# Minibinder swaps against a Eubacteriales sensor histidine kinase

Target, a sensor histidine kinase from Eubacteriales (possibly a single domain): MKTGNVSLDAILSAKIAQAKAEAITVTVKANVPDILTISDLELSIVIGNLLDNAIESCRTVTGERFIRIFISMKGTMLYFSMLNTAGPKKKKTGSLFATHKDGVHGFGLRRAEAILEEHGGWVKYNSEDGAFTSEFLVPAIE

Starting binder, 66 residues: GFYDAFQKLSPDERREAKRLAREAERAEERGDPAGYDAAIDALLKLLPDYRNDPLAINRIINLMPD

The two are predicted to dock like this:
């Protein structure tokens, strides 16, 4: 995996190998500078947790399953987006999203959200029947 | 949501949406606001619910399946 960022390459390669071993079709487009203001550890936690949730979501589905990832810079901001296969959109009978429920059925991602917010970024989720989208934008270059 | 709206397009319409999104991206890169606006206007006919979503072009080009 050659994104331009060594830490990101390692994170993505490990999670992609895991997903492919579970017969999930993975597509990645990524072009990212090697030096970012978000640390390697913070990036690993954020992206690792998002991919773990995508893989877990795919496990709940029979038939064709996929994860599609796009990562690039938008000016000085790191932009991440992912679309993955998911089950039916769950009705809210309580919080499925650990921090807030702006109409999103989610998985516990409090740590990733906290890291992004500490850097002045944000994360947005969209849950639909059959599909889940996650996106974040974070300042990443001085 | 956005994925559902995109998947409800016919295969021809999905191809057209991707073509228009790439056209908008190229217009922006060359500094052509009239070309950008024309592409966006055409795209809104296919996907009217995303008009105020500045990341929609990237989603269409890079994230949505064919």
């Amino acid at each position: 995996m050659k994104t331009g960022n060594v830490s990101l390459d390692a994170i993505l390669s490990a999670k992609i190998a895991q997903a492919k071993a579970e017969a999930i079709t993975v597509t990645v487009k990524a072009n990212v500078p090697d030096i970012l203001t978000i640390s390697d550890l913070e990036l690993s936690i954020v992206i690792g947790n998002l991919l773990d949730n995508a893989i877990e979501s795919c496990r709940t589905v029979t038939g064709e399953r996929f994860i599609r990832i796009f990562i690039s810079m938008k000016g000085t901001m790191l932009y991440f987006s992912m679309l993955n296969t998911a089950g039916p959109k769950k009705k809210k009978t309580g919080s499925l999203f650990a921090t807030h429920k702006d109409g999103v059925h989610g998985f516990g991602l409090r740590r990733a959200e906290a890291i992004l917010e500490e850097h002045g970024g944000w994360v947005k989720y969209n849950s639909e029947d059959g599909a889940f989208t996650s996106e974040f934008l974070v300042p990443a270059i001085e | 949501g956005f994925y559902d709206a995109f998947q409800k397009l016919s295969p021809d319409e999905r191809r057209e949406a991707k073509r228009l999104a790439r056209e908008a991206e190229r217009a922006e890169e060359r500094g052509d606001p009239a070309g950008y606006d024309a592409a966006i206007d055409a795209l809104l006919k296919l996907l009217p619910d995303y008009r105020n979503d500045p990341l929609a072009i990237n989603r269409i080009i890079n994230l949505m399946p064919d």

The site lies on the target's strands, where hydrophobic Phe70, Tyr79 and Leu83 sit among charged Lys29, Arg68, Glu128 and Glu135. The binder's N-terminus hydrogen-bonds to target Glu128, while its fourth helix and flanking loops cover most of the rest. All structures and binding outcomes here are computed, and none is measured. Each round modifies the template, the best design so far.

## 1. E29Q + N58D

If E29Q + N58D is introduced, binding is predicted to improve. Binder Asn58, in helix 4, only grazes target Phe70, Lys74 and Tyr79. Asp58 packs against Phe70 and forms a salt bridge with Lys74. Binder position 29, in helix 2, has no steady contact as either residue. The new charge pair is the likelier cause, though neither swap is tested alone. Both enter the template.

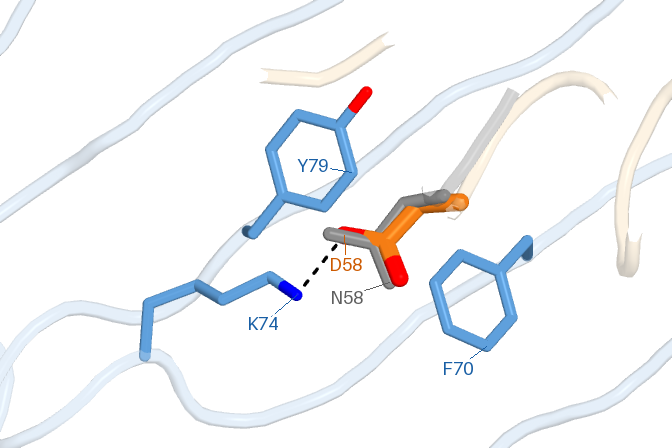
N58D near target Phe70, Lys74 and Tyr79, with the old side chain gray, the new one orange and target residues blue. Here and below, any dashes link polar atoms that lie close in one sampled model; the description keeps to bonds found in a majority of the models.

## 2. N62T

Under N62T, predicted affinity moves downward. Binder Asn62, in helix 4, hydrogen-bonds to target Lys29 and packs against it and Phe70. The shorter, branched Thr62 keeps Phe70 and makes a backbone hydrogen bond to target Arg68, but leaves Lys29, which pairs with binder Glu25. Binder Tyr3 also loses its backbone bond to target Glu128, and binder Pro65 slips off target Leu83. These losses apparently outweigh the gains.

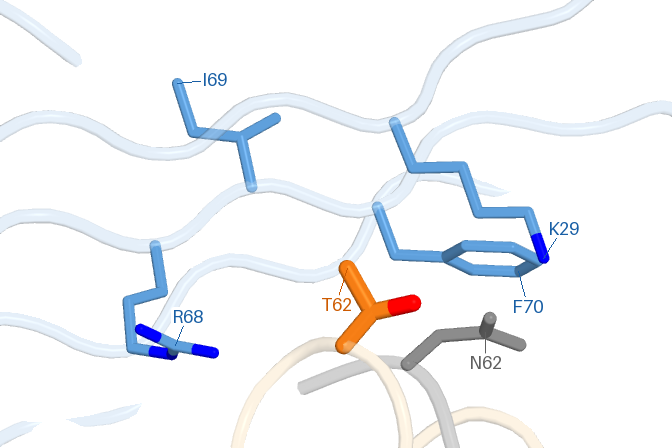
N62T beside target Lys29, Arg68, Ile69 and Phe70.

## 3. D66N

Scoring of D66N places its predicted binding about level with the template. The binder's last residue has no steady target contact as Asp or Asn, so its charge seems to matter little. The swap is not kept.

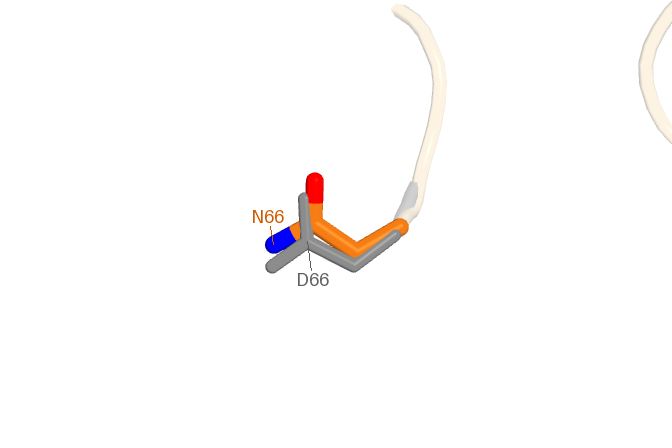
D66N, with no target residue near enough to draw.

## 4. N62T + M64S + D66N

With N62T + M64S + D66N, binding is expected to weaken sharply. In the template, binder Asn62 holds target Lys29, and Met64, in the C-terminal loop, bonds through its backbone to target Arg68. The variant cannot be placed reliably, so its contacts are unknown. M64S is the newcomer among these swaps, which suggests that it destabilizes this arrangement.

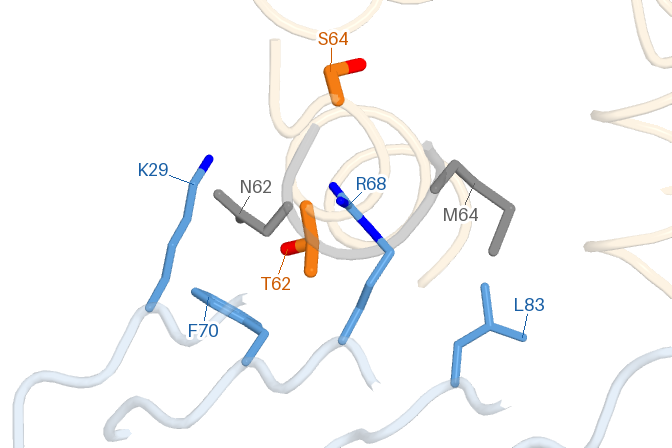
N62T + M64S laid onto the template's pose, near target Lys29, Arg68, Phe70 and Leu83.

## 5. G1S + L55V + N62W

Under G1S + L55V + N62W, computed affinity falls. Binder Trp62 still packs on target Lys29 and Phe70, but lacks the amide oxygen that can accept lysine's hydrogen bond. Binder Ser1 bonds to target Glu128, while binder Asp4 loses its backbone bond there. Binder Val55, in the loop before helix 4, keeps target Tyr79 and adds Glu135. The lost hydrogen bonds may explain the decline, but no single swap can be blamed.

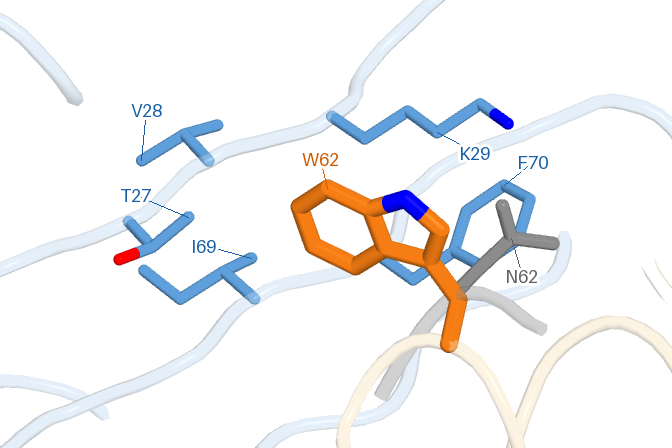
N62W with target Thr27, Val28, Lys29, Ile69 and Phe70.

## 6. L55V + D58H

The prediction for L55V + D58H is far below the template, with no trustworthy pose. Binder Leu55 had rested on target Tyr79, and binder Asp58 had paired with target Lys74. Histidine lacks the negative charge for that pairing. Since Val55 still allows docking in round 5, D58H is the stronger suspect.

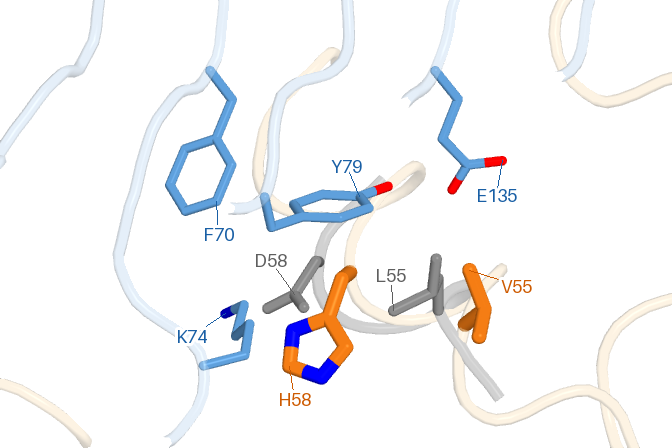
L55V + D58H near target Phe70, Lys74, Tyr79 and Glu135.

## 7. N62T + D66N

If N62T + D66N is introduced, modelled binding weakens. As in round 2, binder Thr62 trades target Lys29 for a backbone bond to Arg68, and Asn66 makes no steady contact. Binder Leu63 and Pro65 both leave target Leu83, and binder Tyr3 packs on target Glu128 without its backbone bond. Thr62 probably accounts for the loss.

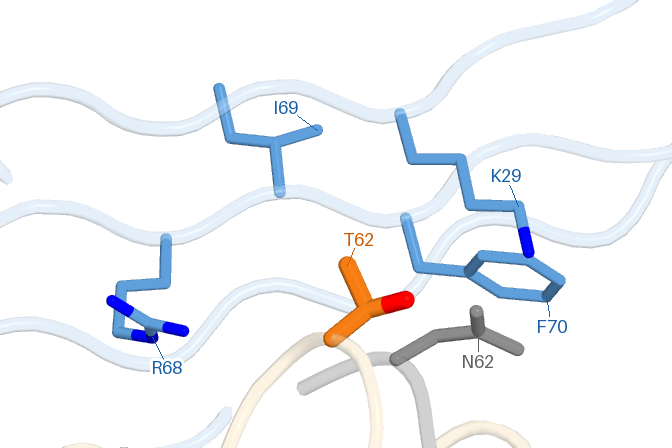
N62T among target Lys29, Arg68, Ile69 and Phe70.

## 8. N62T + M64S

Under N62T + M64S, predicted affinity drops steeply, and the binder finds no dependable placement. Round 4 therefore did not need D66N to collapse. Compared with N62T alone, Ser64 deepens the loss. Binder Met64 bonds to target Arg68 through its backbone, so its side chain may matter indirectly, by shaping the loop.

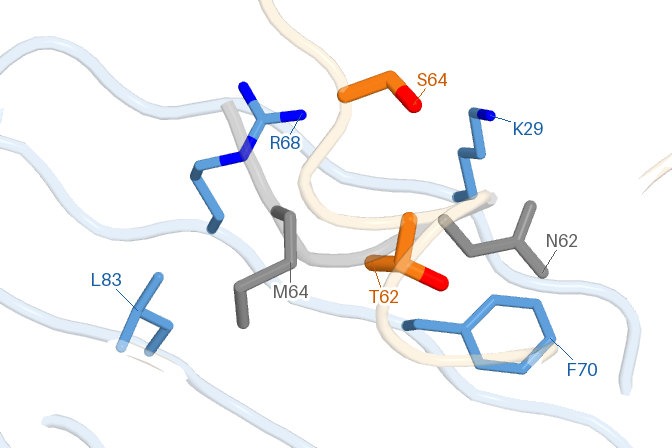
N62T + M64S overlaid on the template's pose, with target Lys29, Arg68, Phe70 and Leu83.

## 9. G1R + L55M + L63I

Scoring of G1R + L55M + L63I puts its predicted binding below the template. Binder Arg1 keeps the backbone bond to target Glu128 without adding a salt bridge, and binder Met55 stays on target Tyr79. At the end of helix 4, Ile63 retains most of Leu63's partners but exchanges target Met82 for Phe70. These small changes do not clearly explain the result.

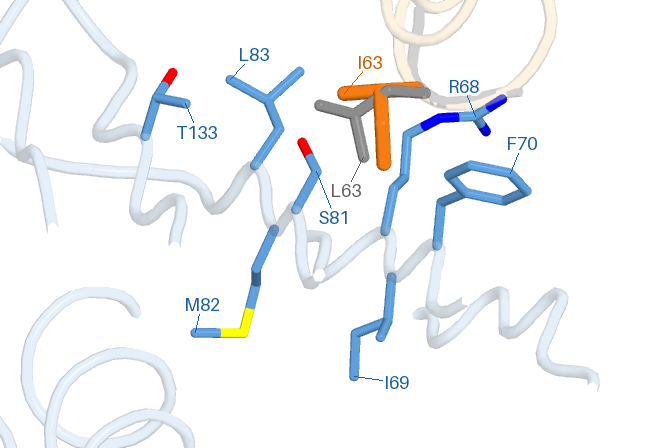
L63I with target Arg68, Phe70, Ser81, Met82 and Leu83.

## 10. N62S + M64S

With N62S + M64S, binding is predicted to become much weaker. The swaps alter the binder residues that bond to target Lys29 and Arg68, and the resulting pose is too uncertain to read. Serine fares like threonine here, so threonine's branching is unlikely to be the whole problem.

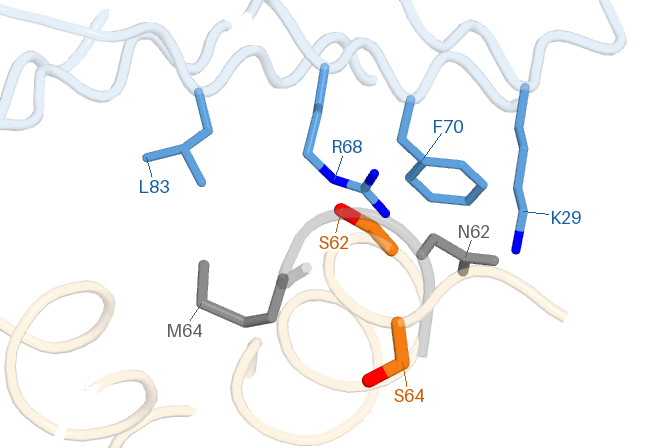
N62S + M64S placed on the template's pose, beside target Lys29, Arg68, Phe70 and Leu83.

## 11. K18L + N62T + M64S

Under K18L + N62T + M64S, predicted affinity rises sharply. Binder Lys18, in helix 2, sits near the likewise positive target Arg68, whereas neutral Leu18 just brushes target Lys29. The pose shifts. Binder Thr62 now hydrogen-bonds to target Ser81 and packs on Ser81 and Met82, and the backbone of binder Ser64 bonds to target Lys29. Binder Asp58 adds packing on target Lys74 and Tyr79, while binder Leu63 gives up packing on target Arg68, Ile69 and Ser81.

Only K18L separates this design from round 8, so it makes the difference in this background, plausibly by removing repulsion and letting the small residues settle into a new position. It is never tested alone. All three swaps enter the template.

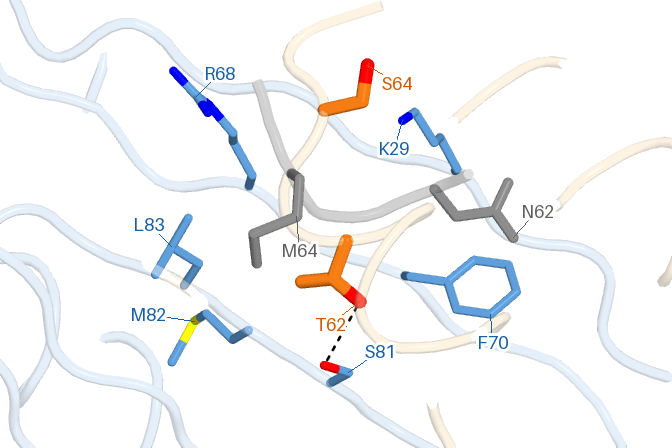
N62T + M64S with target Lys29, Arg68, Phe70, Ser81, Met82 and Leu83.

## 12. G1N + Y3F + T62F

The modelled binding of G1N + Y3F + T62F falls far below the template, and no credible pose emerges. Binder Gly1 and Tyr3 had bonded to target Glu128 through their backbones, which the replacements could also do. Phe62, however, is bulky and lacks the hydroxyl suited to target Ser81, making it a plausible but unproven cause.

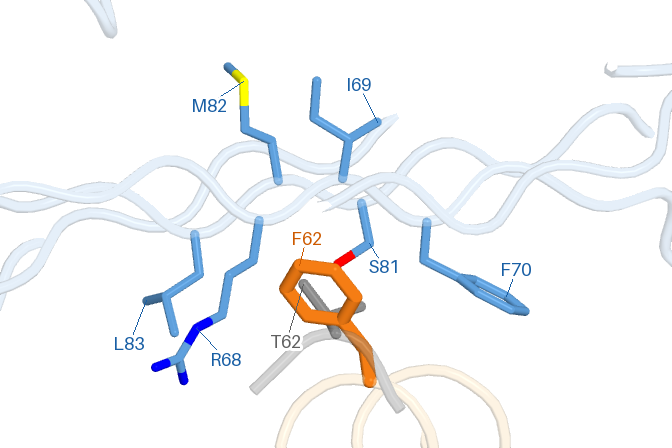
T62F near target Arg68, Phe70, Ser81, Met82 and Leu83.

## 13. A56I

If A56I is introduced, binding is expected to weaken. Neither residue at this helix 4 position steadily touches the target, yet binder Phe2 loses its backbone bond to target Glu128. The larger, branched side chain may disturb the binder's own packing.

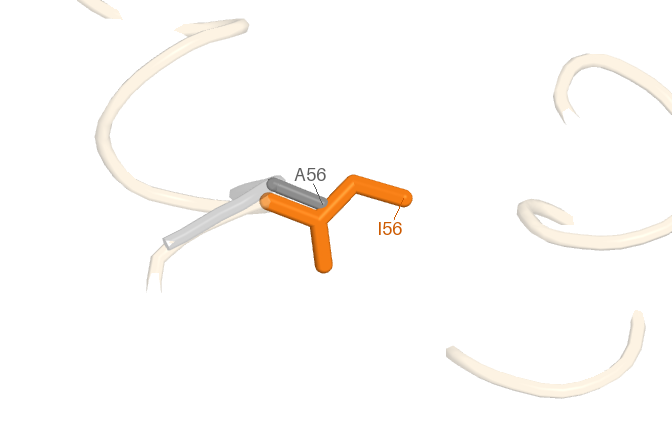
A56I, with no target residue in drawing range.

## 14. A5S

Under A5S, computed affinity moves upward. Binder position 5, in helix 1, has no steady target contact before or after, so the contacts do not explain the gain. Ser5 joins the template.

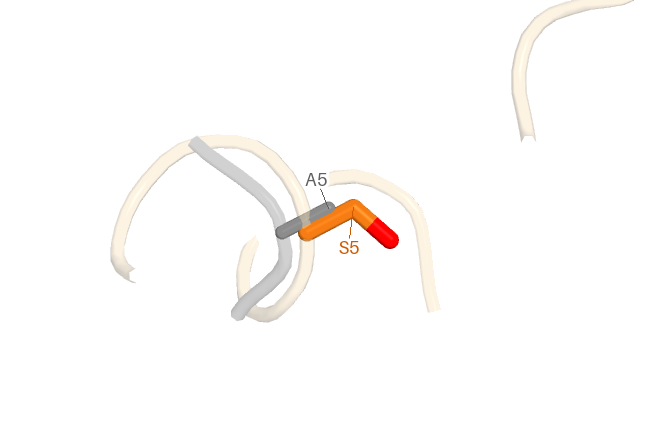
A5S, with no target residue close enough to show.

## 15. Y3F + D58A + T62F

Scoring of Y3F + D58A + T62F puts its predicted binding far below the template, with the placement unresolved. Binder Ala58 cannot form Asp58's salt bridge to target Lys74, and binder Phe62 cannot replace Thr62's hydroxyl at target Ser81. Either could be responsible, and a contribution from Y3F in helix 1 cannot be excluded.

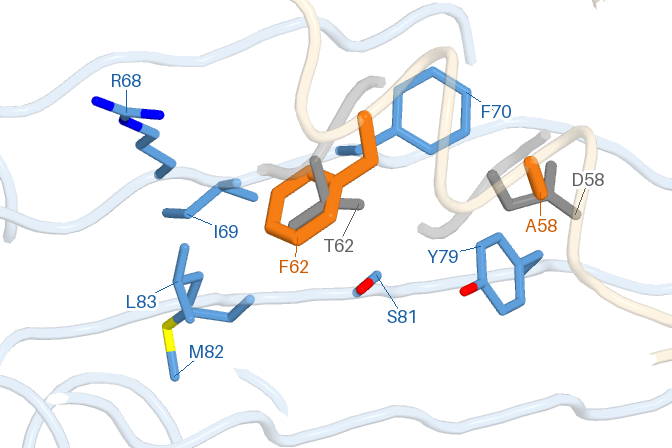
T62F + D58A near target Arg68, Phe70, Tyr79, Ser81 and Leu83.

## 16. D58N + S64M

If D58N + S64M restores these two starting residues, predicted binding weakens greatly and the pose becomes unreliable. Binder Asn58 keeps aspartate's shape but loses the charge facing target Lys74. Met64 adds bulk where the binder's backbone meets target Lys29. Both residues dock in the starting design, so the penalty appears to depend on the swaps adopted since.

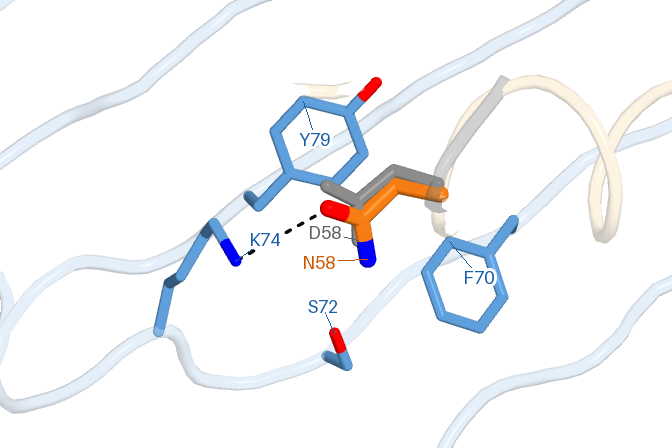
D58N with target Phe70, Ser72, Lys74 and Tyr79.

## 17. Y3F + L18F + L55F

Under Y3F + L18F + L55F, predicted affinity drops a long way. Binder Phe3 preserves Tyr3's contacts with target Leu83, Glu128 and Ala131, and binder Phe18 only skims target Lys29. Binder Phe55 extends from target Tyr79 to Trp122 and Leu137, but binder Arg59 stops packing on target Glu135, and binder Phe2 loses its backbone bond to Glu128. The larger rings may push the binder out of position, though the contacts hardly explain so large a loss.

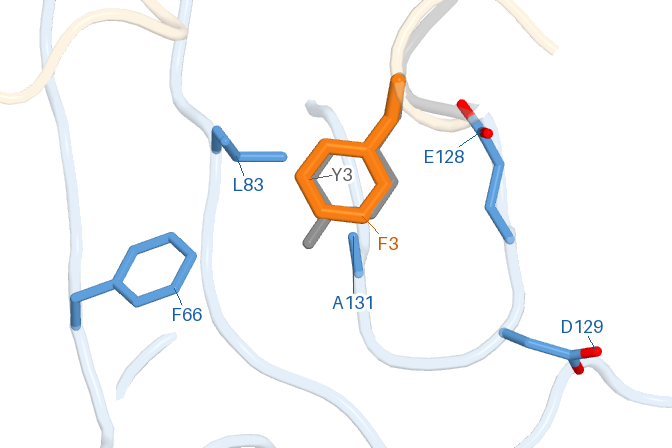
Y3F beside target Phe66, Leu83, Glu128, Asp129 and Ala131.

## Final design

The best design comes from round 14 and carries A5S + K18L + E29Q + N58D + N62T + M64S. Its interface is confidently modelled, and it is predicted to bind far better than the start.

Final binder: GFYDSFQKLSPDERREALRLAREAERAEQRGDPAGYDAAIDALLKLLPDYRNDPLAIDRIITLSPD

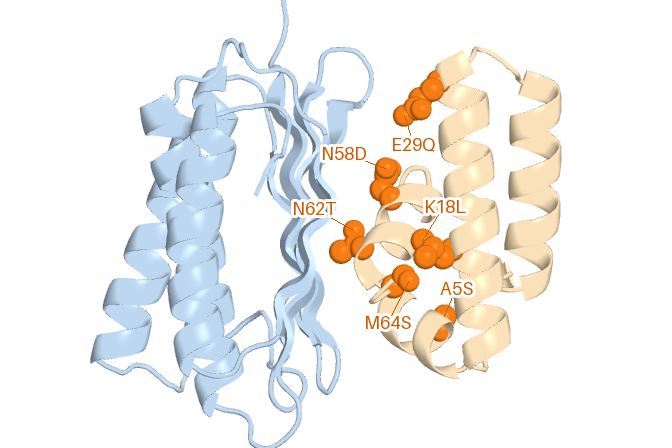
The final complex, with the target pale blue, the binder pale orange and side chains that differ from the start as orange spheres.

## What the target wants

The predictions favor a binder anchored at both ends of its chain. At the N-terminus, the backbone of residues 1 to 4 bonds to target Glu128, while binder Phe2 packs on target Asn126 and Thr133, and binder Tyr3 on target Leu83 and Ala131.

Around helix 4, they favor an acid at binder position 58 for target Lys74, with Leu55 on target Tyr79 and Arg59 paired with target Glu135. Binder Ile61 and Leu63 supply hydrophobic packing on target Phe70 and Leu83, and backbone bonds to Lys29 and Arg68. Small hydroxyl residues, Thr62 at target Ser81 and Ser64 by target Lys29, are favored only as a set with neutral Leu18. With Lys18 present, Asn62 and Met64 do better. Ser5 helps for no visible reason.

The predictions argue against a positive charge near target Arg68 and against Ile56. Removing the acid at 58 or placing an aromatic ring at 55 or 62 also accompanies weaker predicted binding, although those changes appear only alongside other swaps.